# Fitting a nanobody to a Roadblock/LAMTOR2 domain

A binding site that mixes oily and polar groups poses a chemical problem: covering hydrocarbon is favorable, but taking water away from a charge or an amide is costly unless a new partner replaces it. The target here, a Roadblock/LAMTOR2 domain-containing protein from Myxococcia, presents such a mixture on a helix and the neighboring strands and loops.

Target sequence: MDFRDHLQKIAEGVDGTLFATLMGYDGVAVAEFQADTNGEAQIDVPSLLVEYSAVLAQITRNASPDAGKLEELSMKSERLTTIIRPVSQEYFLALALRPEANAGKGRYLLRINAPKIQQDLH

Starting binder, a 120-residue nanobody: QVQLQESGGGLVQAGGSLRLSCAASGSIANALLLGWYRQAPGKQRELVAAIILGENFIYANSVKGRFTISRDNAANTVYLQMNSLKPEDTAVYYCNVLNKIAPRVFVDYWGQGTQVTVSS

The predicted pose of the binder on its target:
Amino acid sequence: MDFRDHLQKIAEGVDGTLFATLMGYDGVAVAEFQADTNGEAQIDVPSLLVEYSAVLAQITRNASPDAGKLEELSMKSERLTTIIRPVSQEYFLALALRPEANAGKGRYLLRINAPKIQQDLH
Amino acid sequence: QVQLQESGGGLVQAGGSLRLSCAASGSIANALLLGWYRQAPGKQRELVAAIILGENFIYANSVKGRFTISRDNAANTVYLQMNSLKPEDTAVYYCNVLNKIAPRVFVDYWGQGTQVTVSS
Repeated sequence: MDFRDHLQKIAEGVDGTLFATLMGYDGVAVAEFQADTNGEAQIDVPSLLVEYSAVLAQITRNASPDAGKLEELSMKSERLTTIIRPVSQEYFLALALRPEANAGKGRYLLRINAPKIQQDLH
Repeated sequence: QVQLQESGGGLVQAGGSLRLSCAASGSIANALLLGWYRQAPGKQRELVAAIILGENFIYANSVKGRFTISRDNAANTVYLQMNSLKPEDTAVYYCNVLNKIAPRVFVDYWGQGTQVTVSS
């Protein structure tokens, strides 16, 4: 029901979560949940997700995927794992995790919660 | 303002190779997306390969293992190495760059395209 409450539940389900958001492809967050980082404020995750939204918007605007709609995108880097799941044509869920976090659990939680969030976006 | 020019297209027999180049008139070092798209006659444009958010590589399933995207930041050039070409790879190939020019301000640039034709 409350988008922040959904995000908080997802974030609390994975140890090592840094940030969770419901964001539009225009880079505007509908809701977000920031986890306590214990001094790891060096990564500006919200700004990084805006950049991700610009990339996703560029690809979806300019290409028809031959395998059907995008359901999930995962990016793993040295300091961050980011998991993105579209929930509509306008919005996606994103979960940013420490590199050592259980990414499989993160992907699962986004997958099972995306329909609930999409239902509330009407 | 960045301009993009594709080259390296042409006619090649199935099983052959081509290397496409995309020369940019400005820096591509900090681009959020460096990509190659293709469009065959009567079909929708599709993403072939991209380098996103630094060094993250995306490939269409139909080209994975055969095509390689790369970049040379000193030369401001993006490449697409296409091996084991098939007639289904016949299309106009377009280079695309998404640059960040300010916080939250992004601009995309497109080349005019280069024709790749793969004969049986």

All structures and binding outcomes here are computed predictions, not measurements. Residues are numbered sequentially along each chain, not by an antibody scheme, and CDR1, CDR2 and CDR3 are the binder's variable loops. Each variant is made from and compared with the parent, the best design so far.

## CDR2 and the base of CDR3

What happens to binding with N56D/L98A?

Result: Predicted binding stays about level, and the parent stands. In CDR3, binder Leu98 lies against target Ala54, Val55 and Gln58, whereas alanine only grazes Gln58. In CDR2, Asn56 has no steady partner, but Asp56 hydrogen-bonds to target Tyr52 and rests against it and Met75. The pose shifts, rearranging several other contacts. Gains in one loop may offset losses in the other.

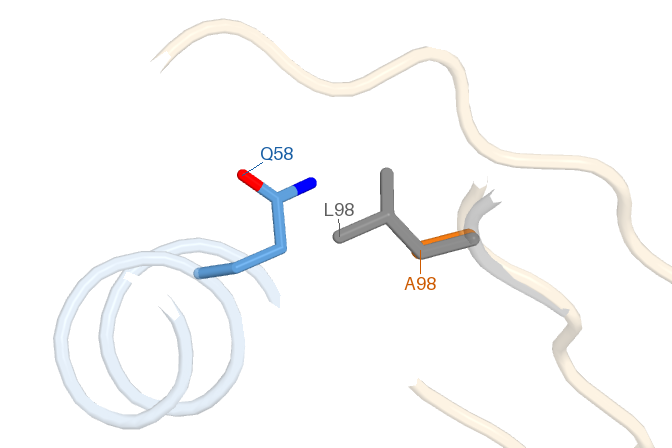
L98A near target Gln58, with the old binder laid onto the new pose, the old side chain gray, the new one orange and the target blue. These views use one predicted model apiece and draw its polar contacts as dashes; a bond that most other predictions lack is treated as absent in the text.

Make a call on G54R/N56F: keep, cut, or indifferent?

Result: Keep; predicted binding improves. Neither original CDR2 residue holds a steady contact. Now binder Arg54 forms a salt bridge with target Glu51, and Phe56 lies against target Met75, whose flexible, sulfur-containing side chain suits an aromatic neighbor. Either change could supply the gain, and both enter the parent.

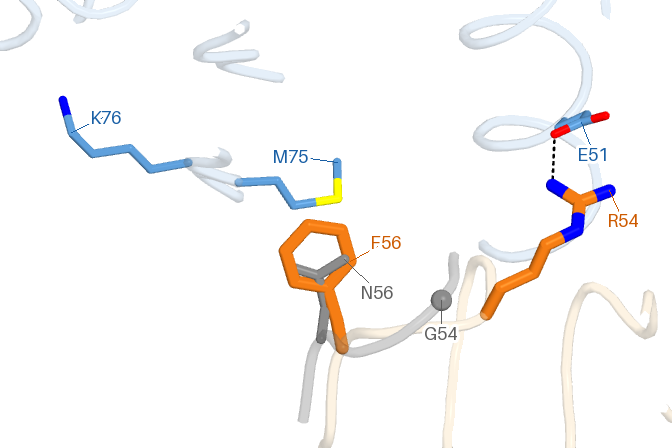
G54R and N56F with target Glu51, Met75 and Lys76.

Is L98Y likely to harm binding?

Result: Yes, it is predicted to be harmful, so Leu98 stays. Binder Tyr98 still meets target Ala54 and Gln58 and adds a hydrogen bond to Arg61, but leaves Val55. Binder Asp108 gains a salt bridge to target Arg61, while binder Leu33 loses target Gln58. The ring may fit the helix less well than leucine, at a cost the new polar contacts do not repay.

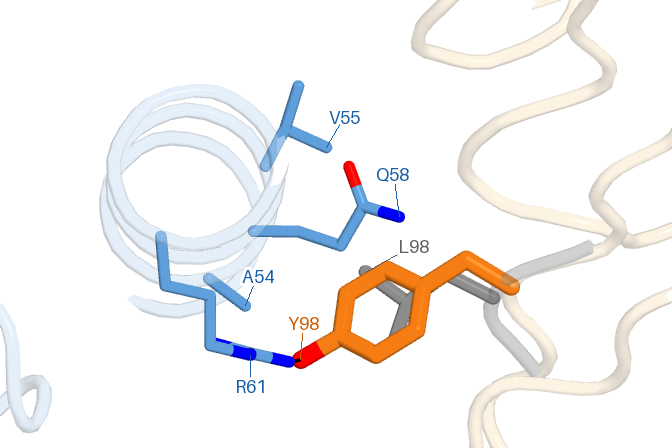
L98Y with target Ala54, Val55, Gln58 and Arg61.

## CDR1 and CDR2 across helix and strand

Does L33Y/F56D help, hurt, or make no difference?

Result: It hurts predicted binding greatly and is dropped. Binder Tyr33 touches target Gln58 and Ile59, as leucine does, but Asp56 finds no steady partner. Target Met75 loses its contacts with both binder positions 56 and 53. Uncovering this nonpolar patch is a plausible cost, though the added bulk at position 33 may also matter.

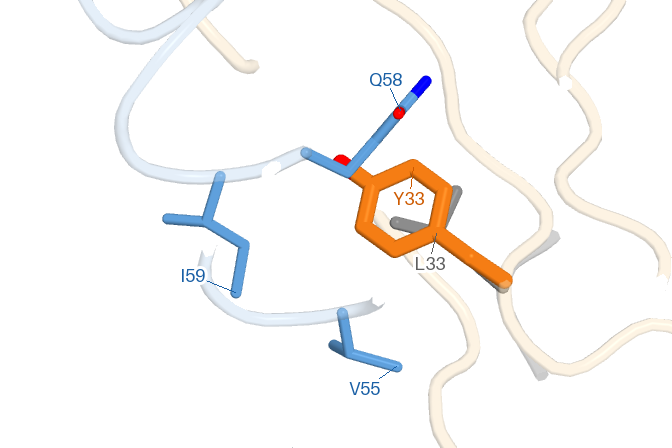
L33Y with target Val55, Gln58 and Ile59.

What happens to binding with A29S/L53S/F56V?

Result: Predicted binding decreases, and the parent stands. Binder Leu53 spans target Glu51, Tyr52, Val55 and Met75, while serine just brushes Tyr52. Binder Val56 no longer holds target Met75, and the salt bridge from binder Arg54 disappears. Position 29 has no steady contact either way, so the shorter CDR2 side chains are the likelier cause.

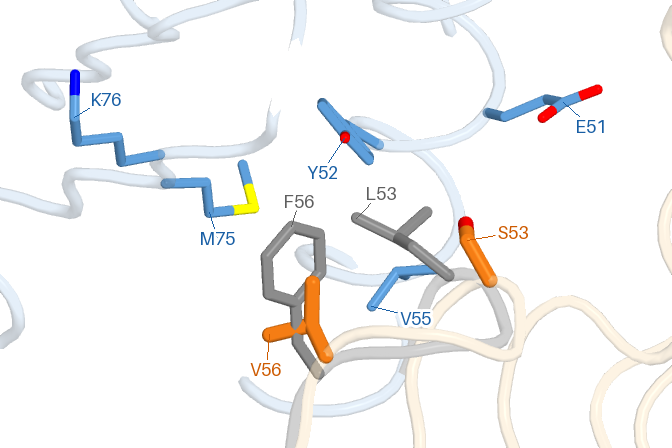
L53S and F56V with target Glu51, Tyr52, Val55, Met75 and Lys76.

Make a call on L32V/F57I/I58M: keep, cut, or indifferent?

Result: Keep; modeled binding improves, and all three changes enter the parent. Binder Val32 touches target Val55 as well as the Glu51 that leucine reaches. Binder Met58 makes a faint new contact with target Ile59, while position 57 still has no steady partner. Coverage of target Val55 moves from binder Leu53 and Leu98 to Val32 and Leu33. The compact valine may let CDR1 settle against the helix, but this variant cannot divide the credit.

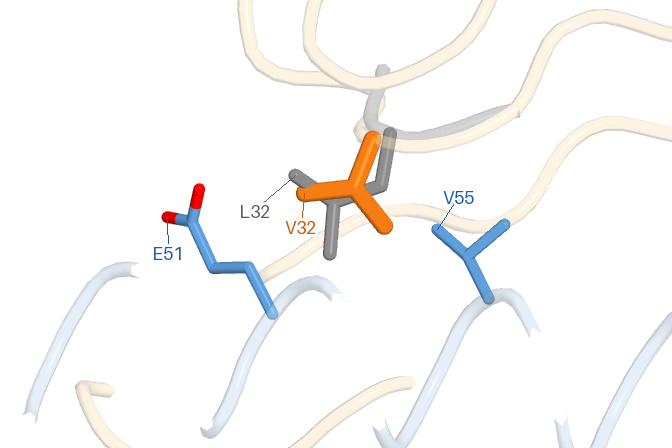
L32V with target Glu51 and Val55.

Is V32Y/L33F/P103W likely to harm binding?

Result: Yes, a large loss is predicted, and the parent stands. Binder Tyr32 gains a hydrogen bond to target Glu51, and Trp103 reaches target Ser47 where proline skims Val50. However, both CDR1 positions lose target Val55, and Phe33 also loses target Ile59. In CDR2, the Arg54 salt bridge goes, and Phe56 leaves target Met75 and Lys76. The three rings may be too bulky for the loops to seat together.

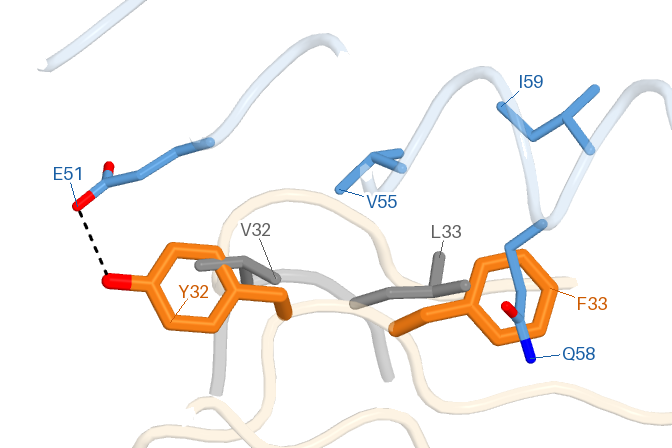
V32Y and L33F with target Glu51, Val55, Gln58 and Ile59.

## Around target Glu51

Does R54K help, hurt, or make no difference?

Result: It is predicted to be neutral, and Arg54 stays. Binder Lys54 keeps the positive charge but loses the salt bridge to target Glu51 and has no steady contact. That particular bridge therefore seems dispensable, although a longer-range attraction could persist.

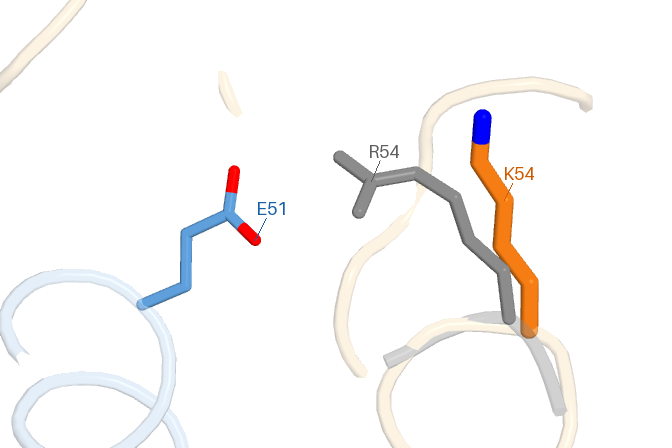
R54K with target Glu51.

What happens to binding with R54M/F106T?

Result: Predicted binding decreases, so neither change is kept. Binder Met54 gives up both the charge and the bridge to target Glu51. In CDR3, Phe106 covers target Val50, Glu51 and Ala54, whereas threonine scarcely reaches Ala54. Since R54K loses the bridge without evident cost, the missing ring is a reasonable suspect, though the lost charge may contribute.

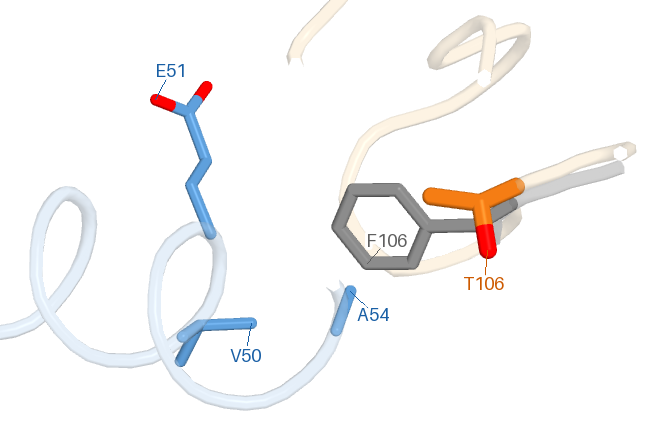
F106T with target Val50, Glu51 and Ala54.

Make a call on F106M: keep, cut, or indifferent?

Result: Cut; predicted binding worsens sharply. Binder Met106 retains target Glu51 and Ala54 but misses Val50. Elsewhere, binder Phe56 loses target Lys76, and binder Leu98 loses target Gln58. This single change suggests that being hydrophobic is not enough here: a flat, rigid ring may cover the helix in a way a flexible chain cannot.

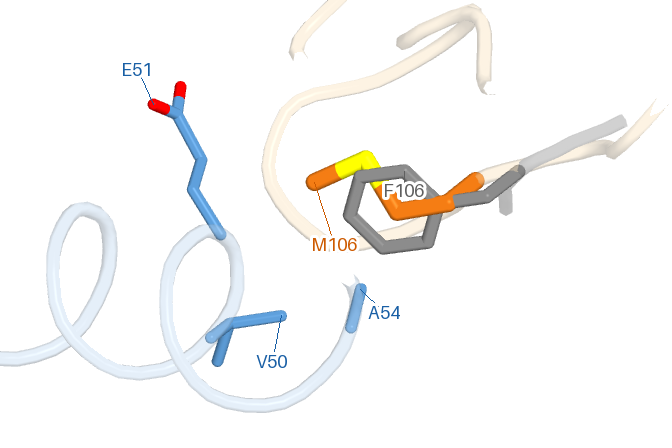
F106M with target Val50, Glu51 and Ala54.

## Along target Tyr52, Val55 and Ile59

Is V32L/F56N likely to harm binding?

Result: Yes, weaker binding is expected, and the parent stands. Both changes restore starting residues. Binder Leu32 keeps target Glu51 but loses Val55, and binder Asn56 gives up the ring's contacts with target Met75, Lys76 and Ser77. Target Val55 passes from CDR1 back to binder Leu53 and Leu98. The outcome fits a role for Val32, Phe56 or both.

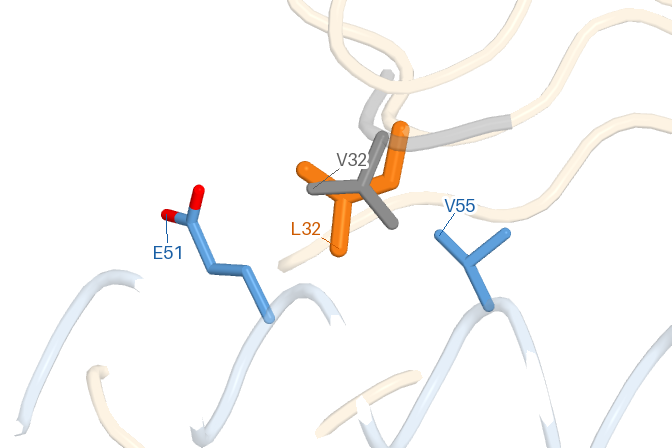
V32L with target Glu51 and Val55.

Does V32L/L53F help, hurt, or make no difference?

Result: It hurts modeled binding and is dropped. Binder Phe53 adds target Val55 to leucine's contacts with Glu51 and Tyr52. Meanwhile, binder positions 32 and 33 both lose that valine, and the salt bridge from binder Arg54 breaks. Both variants restoring Leu32 fare worse, which hints that CDR1 is better placed to cover target Val55, but neither isolates the change.

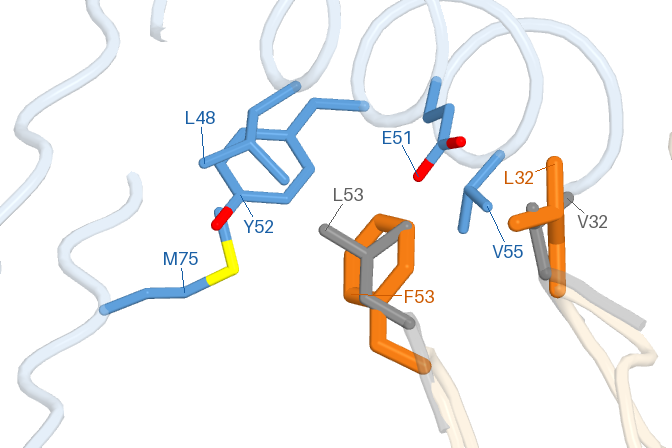
V32L and L53F with target Leu48, Glu51, Tyr52, Val55 and Met75.

What happens to binding with L33Y/P103Y?

Result: Computed binding decreases, and the parent stands. Binder Tyr103 lies against target Ser47 and Val50, more contact than proline offers. Binder Tyr33, however, keeps only target Gln58, losing Val55 and Ile59, and Gln44 in the binder's framework parts from target Ser64. Each variant with a ring at position 33 fares worse, suggesting limited room, although each also carries other changes.

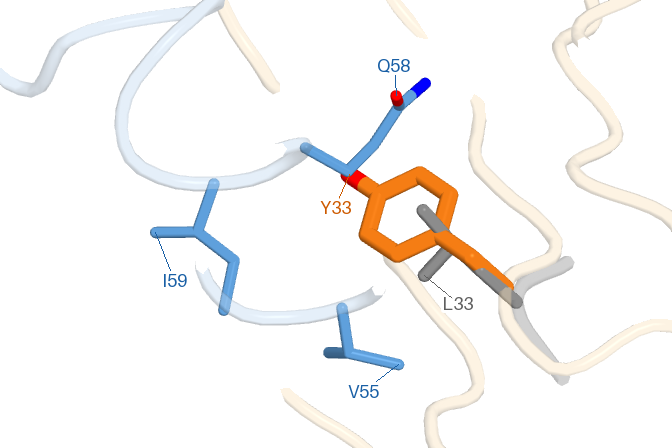
L33Y with target Val55, Gln58 and Ile59.

Make a call on M58A: keep, cut, or indifferent?

Result: Cut; predicted binding worsens. Binder Met58 only brushes target Ile59, and alanine has no steady contact. The longer side chain may shelter the edge of the interface or support CDR2, but so light a contact does not fully explain the loss.

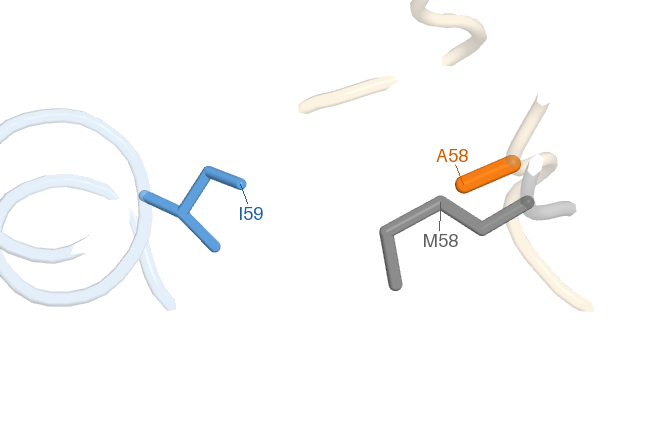
M58A with target Ile59.

Is L53I likely to harm binding?

Result: No, it is predicted to be beneficial, and Ile53 enters the parent. Both isomers rest against target Glu51 and Tyr52, and the only difference elsewhere is that binder Leu33 loses target Val55. The contacts do not explain the gain. Isoleucine branches closer to the backbone, which might steady the loop or give a closer fit.

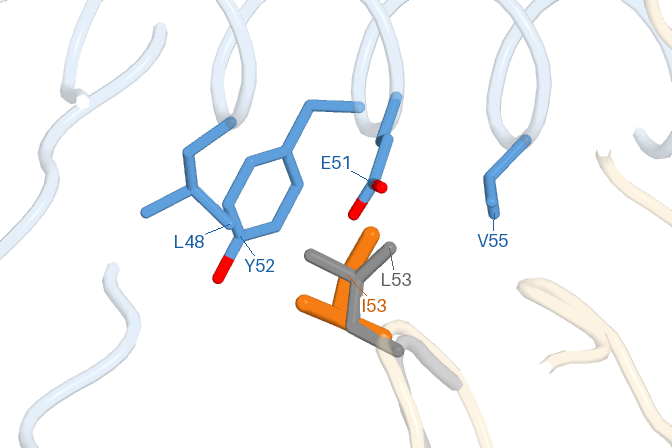
L53I with target Leu48, Glu51, Tyr52 and Val55.

## CDR3 and CDR2 against the helix

Does F106R help, hurt, or make no difference?

Result: It hurts predicted binding severely, so Phe106 stays. Binder Arg106 touches only target Ala54, leaving Val50 and Glu51, and forms no salt bridge despite the nearby acid. Binder Phe56 also loses target Met75. Position 106 appears to need a shape that covers hydrocarbon, probably including the glutamate's nonpolar stem.

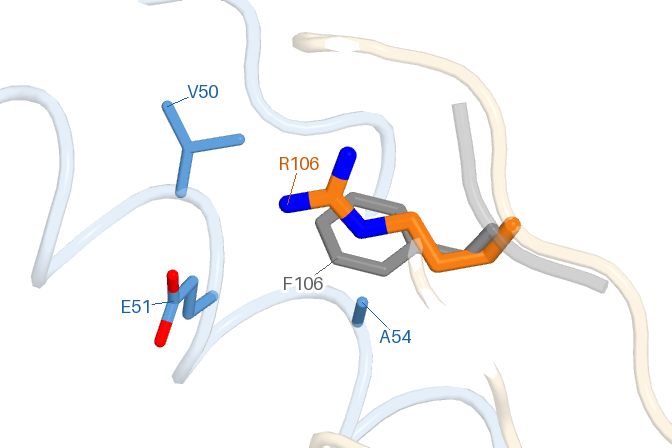
F106R with target Val50, Glu51 and Ala54.

What happens to binding with I53R?

Result: Predicted binding decreases, and Ile53 stays. Binder Arg53 keeps target Glu51 and Tyr52, reaches Leu48 and forms a salt bridge with Glu51, but binder Arg54 loses its own bridge. One ion pair thus replaces another, perhaps at the price of crowding positive charges and partly burying one.

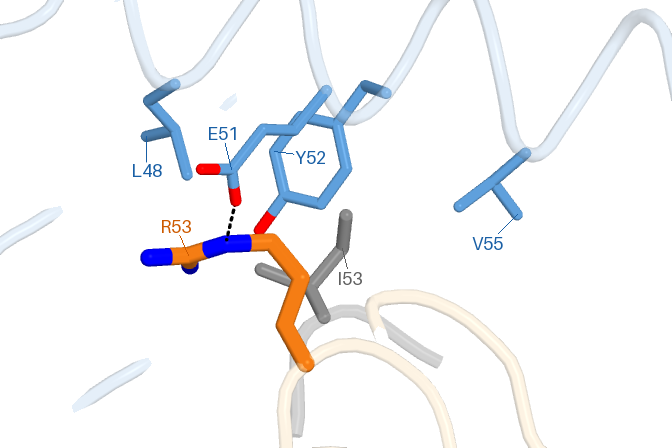
I53R with target Leu48, Glu51, Tyr52 and Val55.

Make a call on L98F/R104E/F106W: keep, cut, or indifferent?

Result: Cut; modeled binding worsens greatly. Binder Phe98 meets target Ala54 and Gln58 as leucine does, but binder Trp106 misses target Val50. Glu104 loses arginine's hydrogen bond to the backbone of target Gly27, and binder Lys100 loses its salt bridge with target Glu51. Larger rings and a negative charge near an acidic surface could each unsettle CDR3, and their effects cannot be separated.

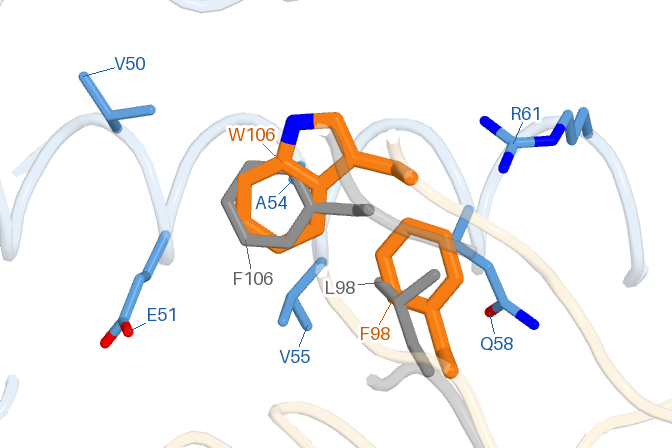
L98F and F106W with target Val50, Glu51, Ala54, Val55, Gln58 and Arg61.

## The whole interface

The best design carries L32V/L53I/G54R/N56F/F57I/I58M. It is predicted to bind far better than the starting nanobody, and its interface is modeled with confidence.

Final sequence: QVQLQESGGGLVQAGGSLRLSCAASGSIANAVLLGWYRQAPGKQRELVAAIIIREFIMYANSVKGRFTISRDNAANTVYLQMNSLKPEDTAVYYCNVLNKIAPRVFVDYWGQGTQVTVSS

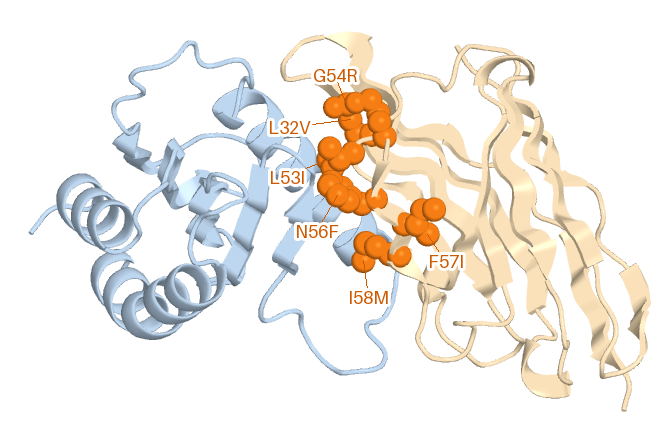
The final complex, with the target pale blue, the binder pale orange and side chains that differ from the start as orange spheres.

## What this target wants from a binder

The predictions favor closely fitted nonpolar side chains along the helix. The clearest case is binder Phe106 over target Val50, Glu51 and Ala54: every replacement tried loses Val50, and methionine or arginine alone is very costly. Binder position 53 does best with isoleucine against target Glu51 and Tyr52, position 98 prefers leucine to tyrosine, and position 58 prefers methionine to alanine. Combined changes also support binder Val32 on target Val55, Leu33 on target Gln58, and the Phe56 ring on target Met75.

Polar contacts surround this core, though most are not tested individually. Binder Lys100 and Arg54 pair with target Glu51, with lysine serving about equally at position 54. Binder Asn96 and Asp108 hydrogen-bond to target Gln58, Arg104 to the backbone of target Gly27, and framework Gln44 and Arg45 to target Ser64.

The predictions disfavor variants that put rings at binder positions 32, 33 or 98, trade Phe56 for a smaller residue, or place serine or arginine at position 53. On this surface, they favor preserving the nonpolar fit over adding a hydrogen bond or salt bridge at its expense.